The target is a bacterial carrier domain-containing protein: MPIDEIKEKLKDFMVQFISNINISDDESIFTSGLVNSLFAMQLVLFMEKEFQFKVEDNDLHIDNFKTLNAMSGFVERKLG

The starting antibody Fv, with each chain numbered sequentially: VH: EVQLQESGPGLVKPSQSLSLTCTVTGYTITENDLLNWLRQLPGNKLEWMGYILGDRIRKYNPSLKRRISITRDTSKNQFFLQLNSVTTEDTATYYCARVPLESPEGIDYWGQGTSVTVSS VL: DIQMTQTTSSLSASLGDRVTISCRASQDIDGELNWYQQKPDGTVKLLIYYASNLHSGVPSRFSGSGSGTDYSLTISNLDQDDIATYFCQQFDLDYSTFGGGTKLEIK

The two are predicted to dock like this:
């Protein structure tokens, strides 16, 4: 799956919780005040379902989820 | 009204396994529930033990990681704690708890707590 | 490895008083801090989430504030029902840590 398609699916999910999703792909979604760690857990559930891979215990750390680039890179690595 | 209730043995011998059940009533557990186990050690010390999210995503306190397992059974509306190789340092009041991720706040649903003593 | 410190372990106040309970994190936790009330019978309730948001059904005389490493719970117009131990909690994706608790007594 192309990285741009991964990013679009992630943005479509996040728009349900964020009224303005015009943050840059490298901007932290946590430090911008848009989301928190519990929201990251919702992202993990969405990723497993949408992209059909298994999240492992060692995958659950903030660096995988704090930016759109981090999230999409994580998904791409799990799919490869 | 949502209720969580812990059940299991109140006394466990050292080196054995502690098994607790959390039964949920008034609400049906979904994949969007973050289901936690916590304990209160002597001296009012609250310790987060771990969570299960969905059917299989688990995170455990590193101090317990080799000994702890959290599972769930949605057909019974229950989730479970297993703590292996217990010592007297595992004597505590154990709580099950829930965070609904659809409206994520803190841990807004706590069980009543169940006292477990590890003793010969 | 975040440590949560509540330096006041016990606090005594009068009915109608205003009290402030402090909680300090060993590093910046970006407002990911919750406050809980544990009654003497052991029951635990969420009061404040994300530093300052009041949980549904909690009286408005409870409020939370703070940022970075320093956080506070304020209880105004103390009531007999407020006799409890109050805990702060840091929570993130990796794990969670509680403060040592502050026991509130009414004299």
């Amino acid at each position: 799956m192309p990285i741009d398609e991964i990013k679009e699916k992630l943005k479509d999910f996040m728009v349900q919780f964020i009224s303005n999703i015009n943050i840059s792909d490298d901007e932290s979604i946590f430090t911008s005040g848009l989301v928190n760690s519990l929201f990251a857990m919702q992202l993990v559930l969405f990723m497993e379902k949408e992209f059909q891979f298994k999240v492992e215990d060692n995958d659950l750390h903030i660096d995988n989820f704090k930016t759109l680039n981090a999230m999409s890179g994580f998904v791409e690595r799990k799919l490869g | 009204e949502v209720q969580l209730q812990e059940s299991g043995p109140g006394l466990v011998k050292p080196s054995q396994s502690l098994s607790l059940t959390c039964t949920v009533t008034g609400y049906t557990i979904t994949e969007n529930d973050l289901l936690n186990w916590l304990r209160q050690l002597p001296g009012n010390k609250l310790e987060w033990m771990g969570y299960i999210l969905g059917d299989r995503i688990r995170k455990y306190n590193p101090s317990l990681k080799r000994r702890i397992s959290i599972t769930r059974d949605t057909s019974k509306n229950q989730f479970f704690l297993q703590l292996n190789s217990v010592t007297t340092e595992d004597t505590a009041t154990y709580y099950c708890a829930r965070v609904p991720l659809e409206s994520p706040e803190g841990i807004d649903y706590w069980g009543q707590g169940t006292s477990v003593t590890v003793s010969s | 490895d975040i440590q949560m410190t509540q330096t006041t372990s016990s606090l005594s106040a009068s009915l109608g008083d205003r009290v402030t309970i402090s909680c300090r994190a060993s590093q910046d936790i970006d407002g990911e801090l919750n406050w809980y009330q544990q009654k003497p019978d052991g029951t635990v309730k969420l009061l404040i989430y994300y530093a300052s948001n009041l949980h549904s059904g909690v009286p408005s005389r409870f409020s939370g504030s703070g940022s970075g490493t320093d956080y506070s719970l304020t209880i105004s117009n103390l009531d007999q029902d407020d006799i409890a131990t109050y805990f702060c909690q840091q929570f993130d994706l990796d794990y969670s840590t509680f403060g040592g608790g502050t026991k509130l007594e009414i004299k």

All structures here are computed, and each change in binding is a model's assessment of the predicted interface rather than a measurement.

Step 1 tries VH G54Y + VL E32L, and predicted binding falls sharply. VH G54 only grazes target L45, whereas VL E32 hydrogen-bonds to the backbone and side chain of target S37. Leucine's side chain cannot make those bonds, and tyrosine may crowd its site, but the variant has no reliable pose to show which matters. The starting design remains the incumbent, the best so far and the basis for the next step.

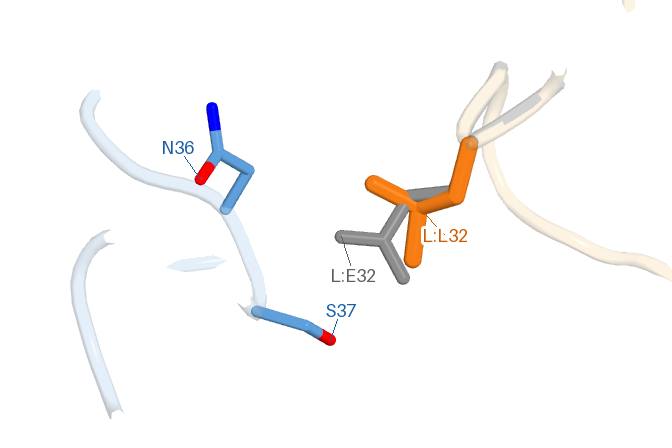
VL E32L is overlaid on the earlier pose near target N36 and S37, with the old side chain gray, the new one orange and target residues blue. Only one of the repeated predictions is pictured each time, with dashes for its possible hydrogen bonds; a bond that most other predictions lack is treated as absent in the text.

Step 2 makes VH N32L + VH L101V, and the modelled interaction gets stronger. In CDR-H1, the asparagine hardly reaches target L45, while leucine packs against target F13, F17 and L45 and forms a backbone hydrogen bond to Q42. In CDR-H3, valine gives up target L38, M41 and a backbone bond to Q42, resting instead on F17 and Q42 as the pose shifts. Covering the aromatic patch plausibly helps, though the two effects are not separated here. This variant becomes the incumbent.

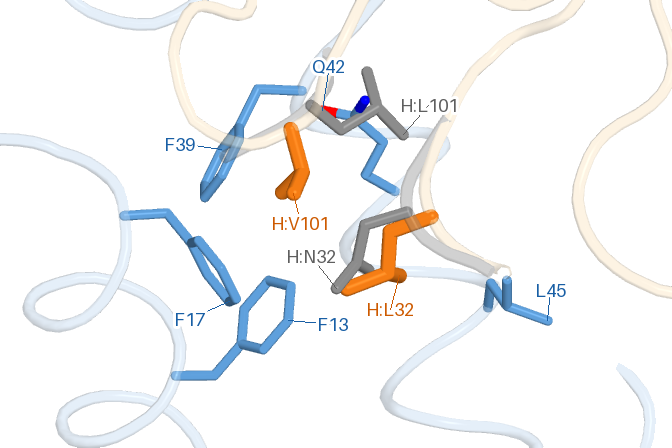
VH N32L + VH L101V appears with target F13, F17, F39, Q42 and L45, the old binder overlaid on the new pose.

Step 3, VH L53V + VH P100E, is far inferior by the score and is dropped. VH L53 lies against target M41, Q42 and L45, and VH P100 skims Q42. The variant cannot be placed confidently. Valine may be too short for that helix face, or losing proline may loosen CDR-H3.

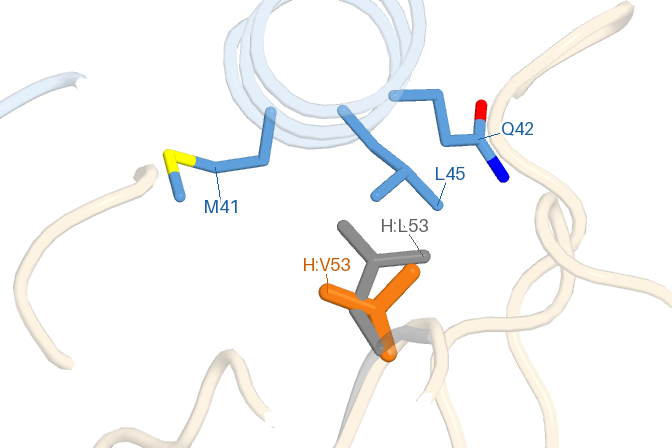
VH L53V is overlaid on the earlier pose beside target M41, Q42 and L45.

Step 4 tests VL L93I, which is expected to hurt greatly. Leucine contacts target S37, M41, L60, H61 and I62, but isoleucine retains only S37 and M41. Because the two are isomers, shape is the likely cause: branching next to the backbone seems to compromise reach into this pocket. Leucine stays.

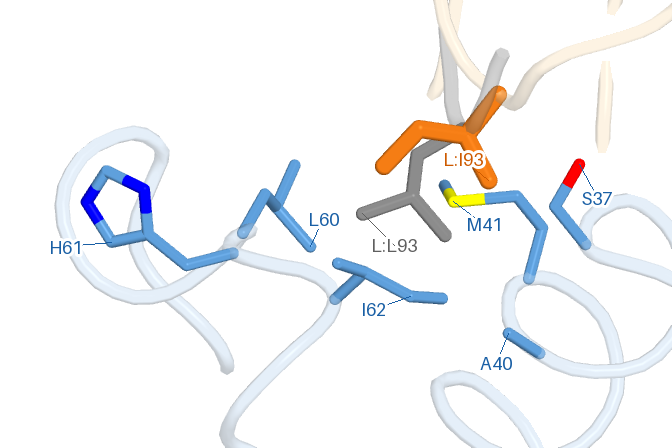
VL L93I is shown among target S37, M41, L60, H61 and I62.

With VH P104Q + VL D94E in step 5, predicted binding is much reduced. VH P104 sits against target I18 and F39, its backbone bonded to N36, while VL D94 scarcely meets target L60. A polar glutamine may suit that greasy surface poorly, but no trustworthy pose emerges. Neither substitution is kept.

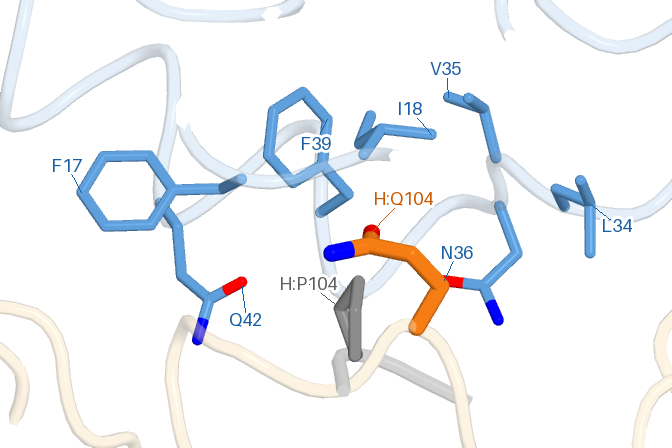
VH P104Q is drawn with target residues including I18, N36 and F39.

Step 6, VH L34V + VH E105Y, is predicted to destabilize the complex severely. VH L34 rests on target L38 and Q42, and VH E105 bonds to target N36 through its backbone. Shortening the leucine could leave a gap, although the variant's placement is too uncertain to assign a cause. The incumbent stands.

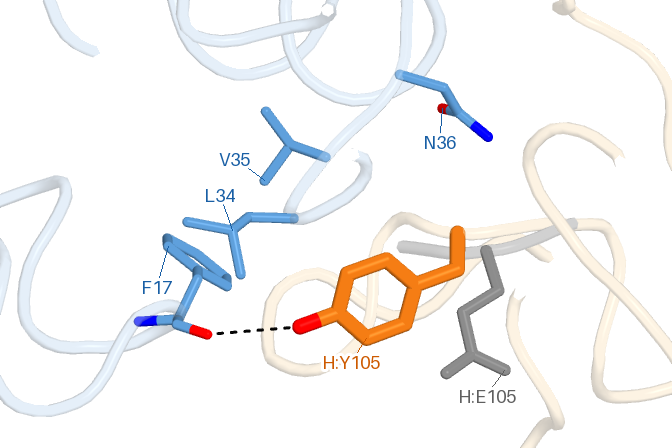
VH E105Y is shown near target F17, L34, V35 and N36.

Step 7 brings VH P104T + VL L93V, and the modelled interaction gets much weaker. The proline covers target I18 and F39, and the leucine fills the pocket around target M41 and L60. There is no dependable new pose, but valine shares the early branching of the isoleucine in step 4 and may have the same difficulty. The pair is discarded.

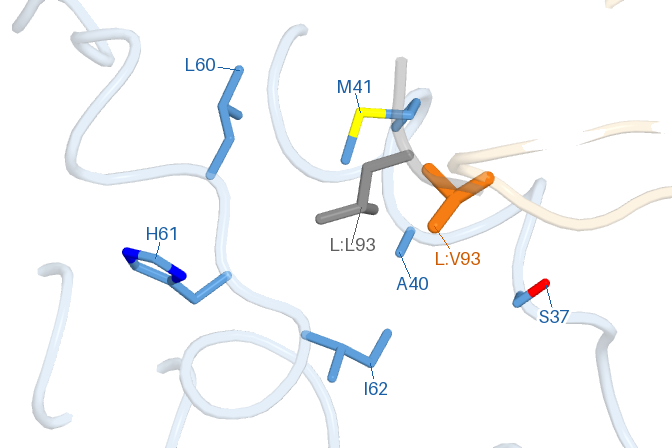
VL L93V appears beside target S37, M41, L60, H61 and I62.

In step 8, VH I57L + VL N53D is inferior by the score. Either side chain at VH 57 touches target L45, and VL 53 stays at the fringe of target G33. Elsewhere, VL Y50 gains a hydrogen bond to the backbone of target F30, while VH P104 loses target I18. These changes do not clearly explain the decline, and the incumbent is retained.

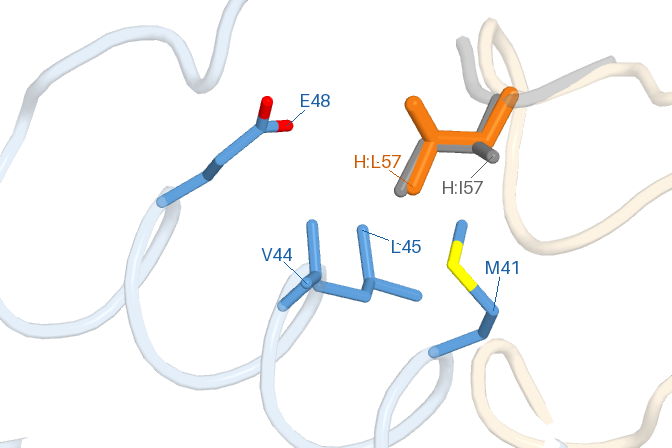
VH I57L is drawn alongside target M41, V44, L45 and E48.

Step 9 makes VH L32G, which greatly reduces predicted binding. Glycine surrenders target F13, F17 and the backbone bond to Q42, and only brushes L45. The neighboring salt bridge from VH E31 to target K49 also disappears. This single substitution suggests that a hydrophobic side chain here anchors CDR-H1, and leucine is kept.

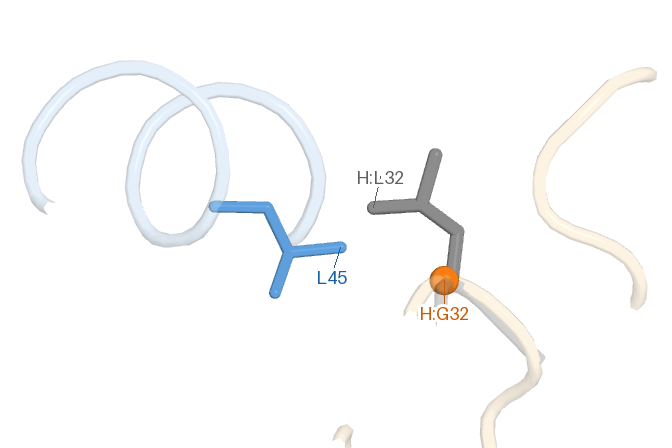
VH L32G is shown by target L45, with the old binder overlaid on the new pose.

Step 10, VH E31I, is expected to hurt badly. Isoleucine cannot replace the glutamate's salt bridge to target K49, and the model finds no convincing pose. The charge pair therefore appears important, and glutamate stays.

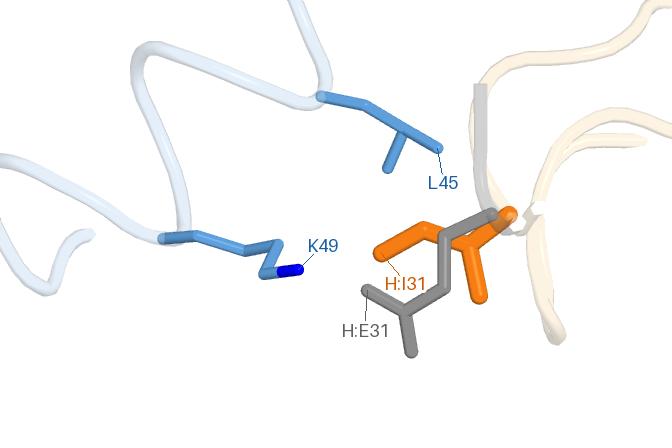
VH E31I appears with target L45 and K49.

Step 11 combines VH L32Q + VH E105R and is far inferior by the score. Like glycine, glutamine leaves the aromatic patch and merely skirts target L45. At VH 105, the backbone bond to target N36 is lost. The result fits a need for hydrophobicity as well as size at VH 32, though arginine may contribute. Both are rejected.

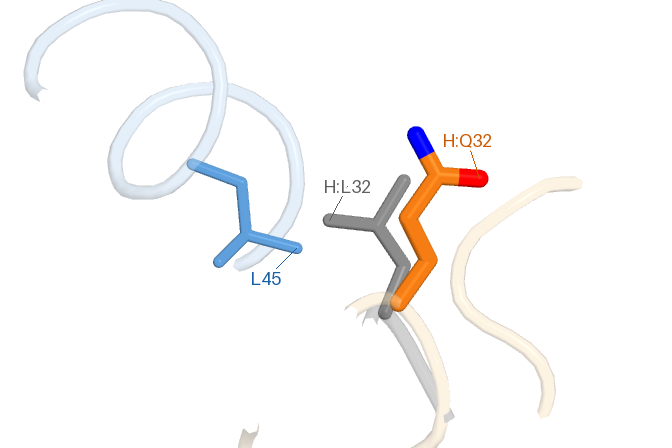
VH L32Q is drawn near target L45, with the old binder overlaid on the new pose.

With VH P100Y + VH V101I in step 12, the modelled interaction gets weaker. Proline's marginal contact with target Q42 gives way to a tyrosine with no consistent partner. Isoleucine trades target F17 for M41 and L45, while VH L32 loses target F13 and F17 and VH E31 loses its salt bridge. New CDR-H2 contacts with target L60 apparently fail to compensate, and the incumbent holds.

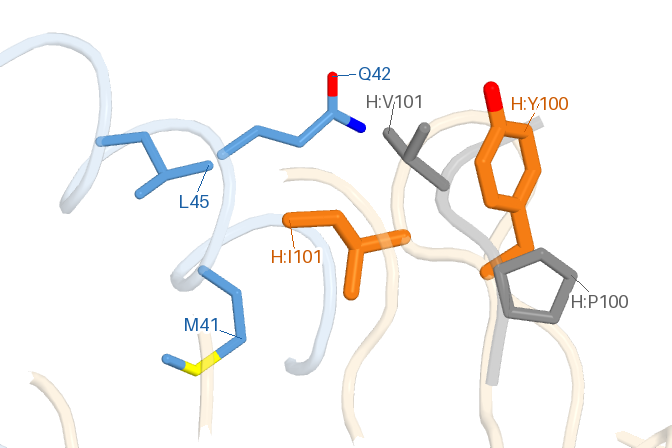
VH P100Y + VH V101I is shown with target M41, Q42 and L45, the old binder overlaid on the new pose.

Step 13 tries VL Y50R, which is predicted to destabilize the complex strongly. Tyrosine lies against target G33 and N36, and the arginine variant yields no reliable pose. A flat ring probably fits this loop better than a flexible, charged chain. Tyrosine remains.

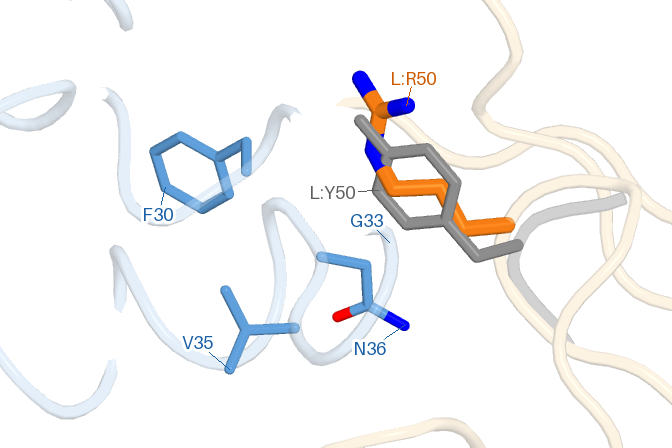
VL Y50R appears beside target F30, G33, V35 and N36.

Step 14, VL F91V + VL L93W, leaves predicted binding essentially unchanged. Valine preserves the contact with target L38. Tryptophan keeps leucine's partners and adds target A40, F65 and a backbone bond to S37, so the pocket seems to accept bulk. Losses elsewhere, including the salt bridge from VH K59 to target D57, may offset this. The pair is not adopted.

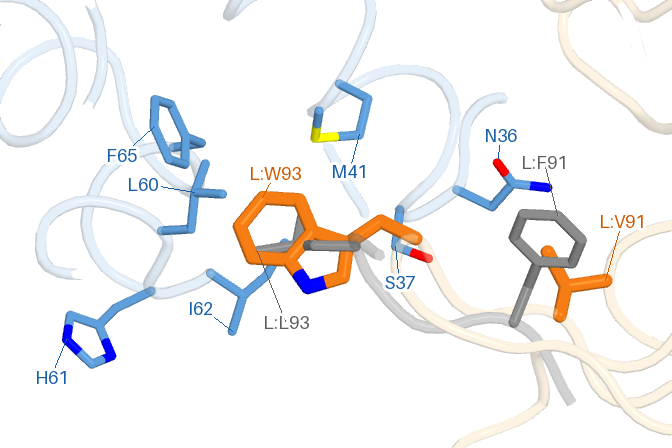
VL F91V + VL L93W is drawn with target residues including S37, M41, L60, H61, I62 and F65.

In step 15, VH P104L + VL F91L is about level by the score. Leucine at VH 104 keeps the proline's contacts and picks up target F17, but VH L32 lets go of that same residue, perhaps cancelling the gain. VL 91 still meets target L38. The incumbent is unchanged.

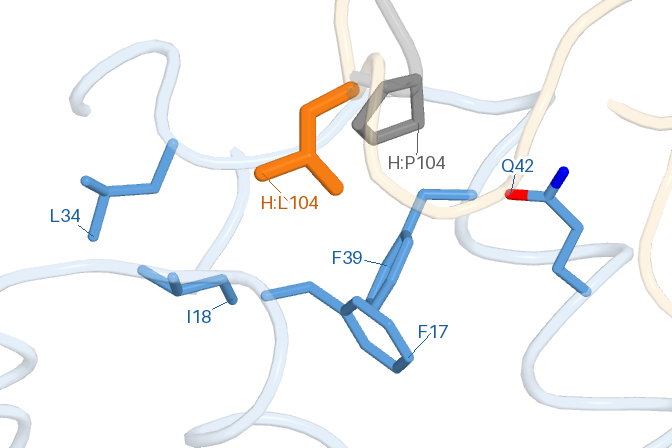
VH P104L is shown among target F17, I18, L34, F39 and Q42.

Step 16 makes VH L32F, and predicted binding improves. Phenylalanine retains target F13, L45 and the backbone bond to Q42, while exchanging F17 for F46. Next door, VH E31 now also packs against target K49. The larger ring seems to fill this aromatic patch better, and the variant takes over as incumbent.

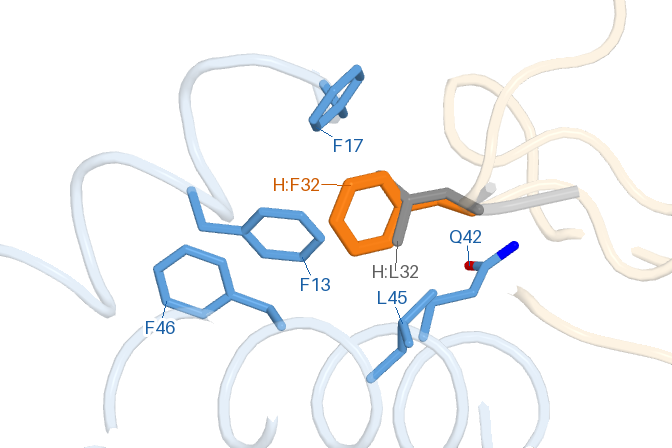
VH L32F appears with target F13, F17, Q42, L45 and F46.

Step 17, VL F91L + VL D92S, is predicted to stabilize the complex. Leucine keeps target L38 and releases N36, while serine, like aspartate, is only just within reach of target S37. The gains lie elsewhere: VH L34 and the backbone of VH V99 engage target Q42, and VH K59 meets target M41. The smaller side chains may let VH settle closer, but neither can be credited alone. Both join the incumbent.

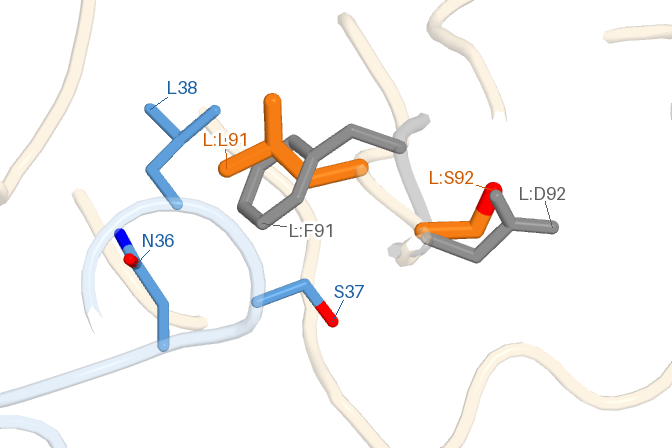
VL F91L + VL D92S is drawn beside target N36, S37 and L38.

Step 18 tries VH F32L + VL L93A, and the modelled interaction gets far weaker. Leucine forfeits target F46, reversing step 16, and alanine makes no lasting contact in the pocket that VL L93 filled. Both losses probably contribute, and neither substitution is carried forward.

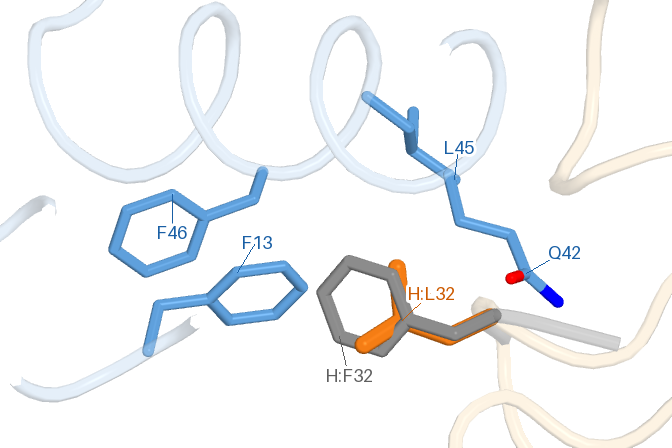
VH F32L is shown with target F13, Q42, L45 and F46.

The best design overall comes from step 17, carries VH N32F + VH L101V + VL F91L + VL D92S, and has a confidently modelled interface with far better predicted binding than the start: VH: EVQLQESGPGLVKPSQSLSLTCTVTGYTITEFDLLNWLRQLPGNKLEWMGYILGDRIRKYNPSLKRRISITRDTSKNQFFLQLNSVTTEDTATYYCARVPVESPEGIDYWGQGTSVTVSS VL: DIQMTQTTSSLSASLGDRVTISCRASQDIDGELNWYQQKPDGTVKLLIYYASNLHSGVPSRFSGSGSGTDYSLTISNLDQDDIATYFCQQLSLDYSTFGGGTKLEIK

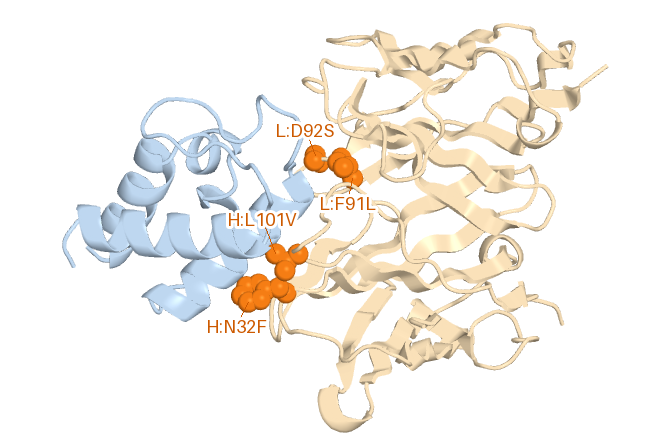
The final complex shows the target in pale blue, the binder in pale orange and the side chains that differ from the start as orange spheres.

For this target, the predictions favor a hydrophobic anchor on each chain. VH 32 does best as phenylalanine against target F13, L45 and F46, with leucine next. VL 93 needs to reach the pocket formed by target M41, L60, H61, I62 and F65, as leucine does; tryptophan is tolerated, at least alongside VL F91V. Between the anchors, the favored design uses aliphatic side chains at VH 34, 53 and 101 and VL 91 to cover the target helix from L38 to L45, with a nonpolar VH 104 over target I18 and F39.

Around this core, the predictions favor an acidic VH 31 opposite target K49 and tyrosine at VL 50 against target G33 and N36. Glutamate at VL 32, bonded to target S37, is probably worth keeping too, though it is only tested in a pair. They argue against glycine or polar residues at VH 32, short or beta-branched residues at VL 93, a hydrophobic replacement for VH E31, and arginine at VL 50.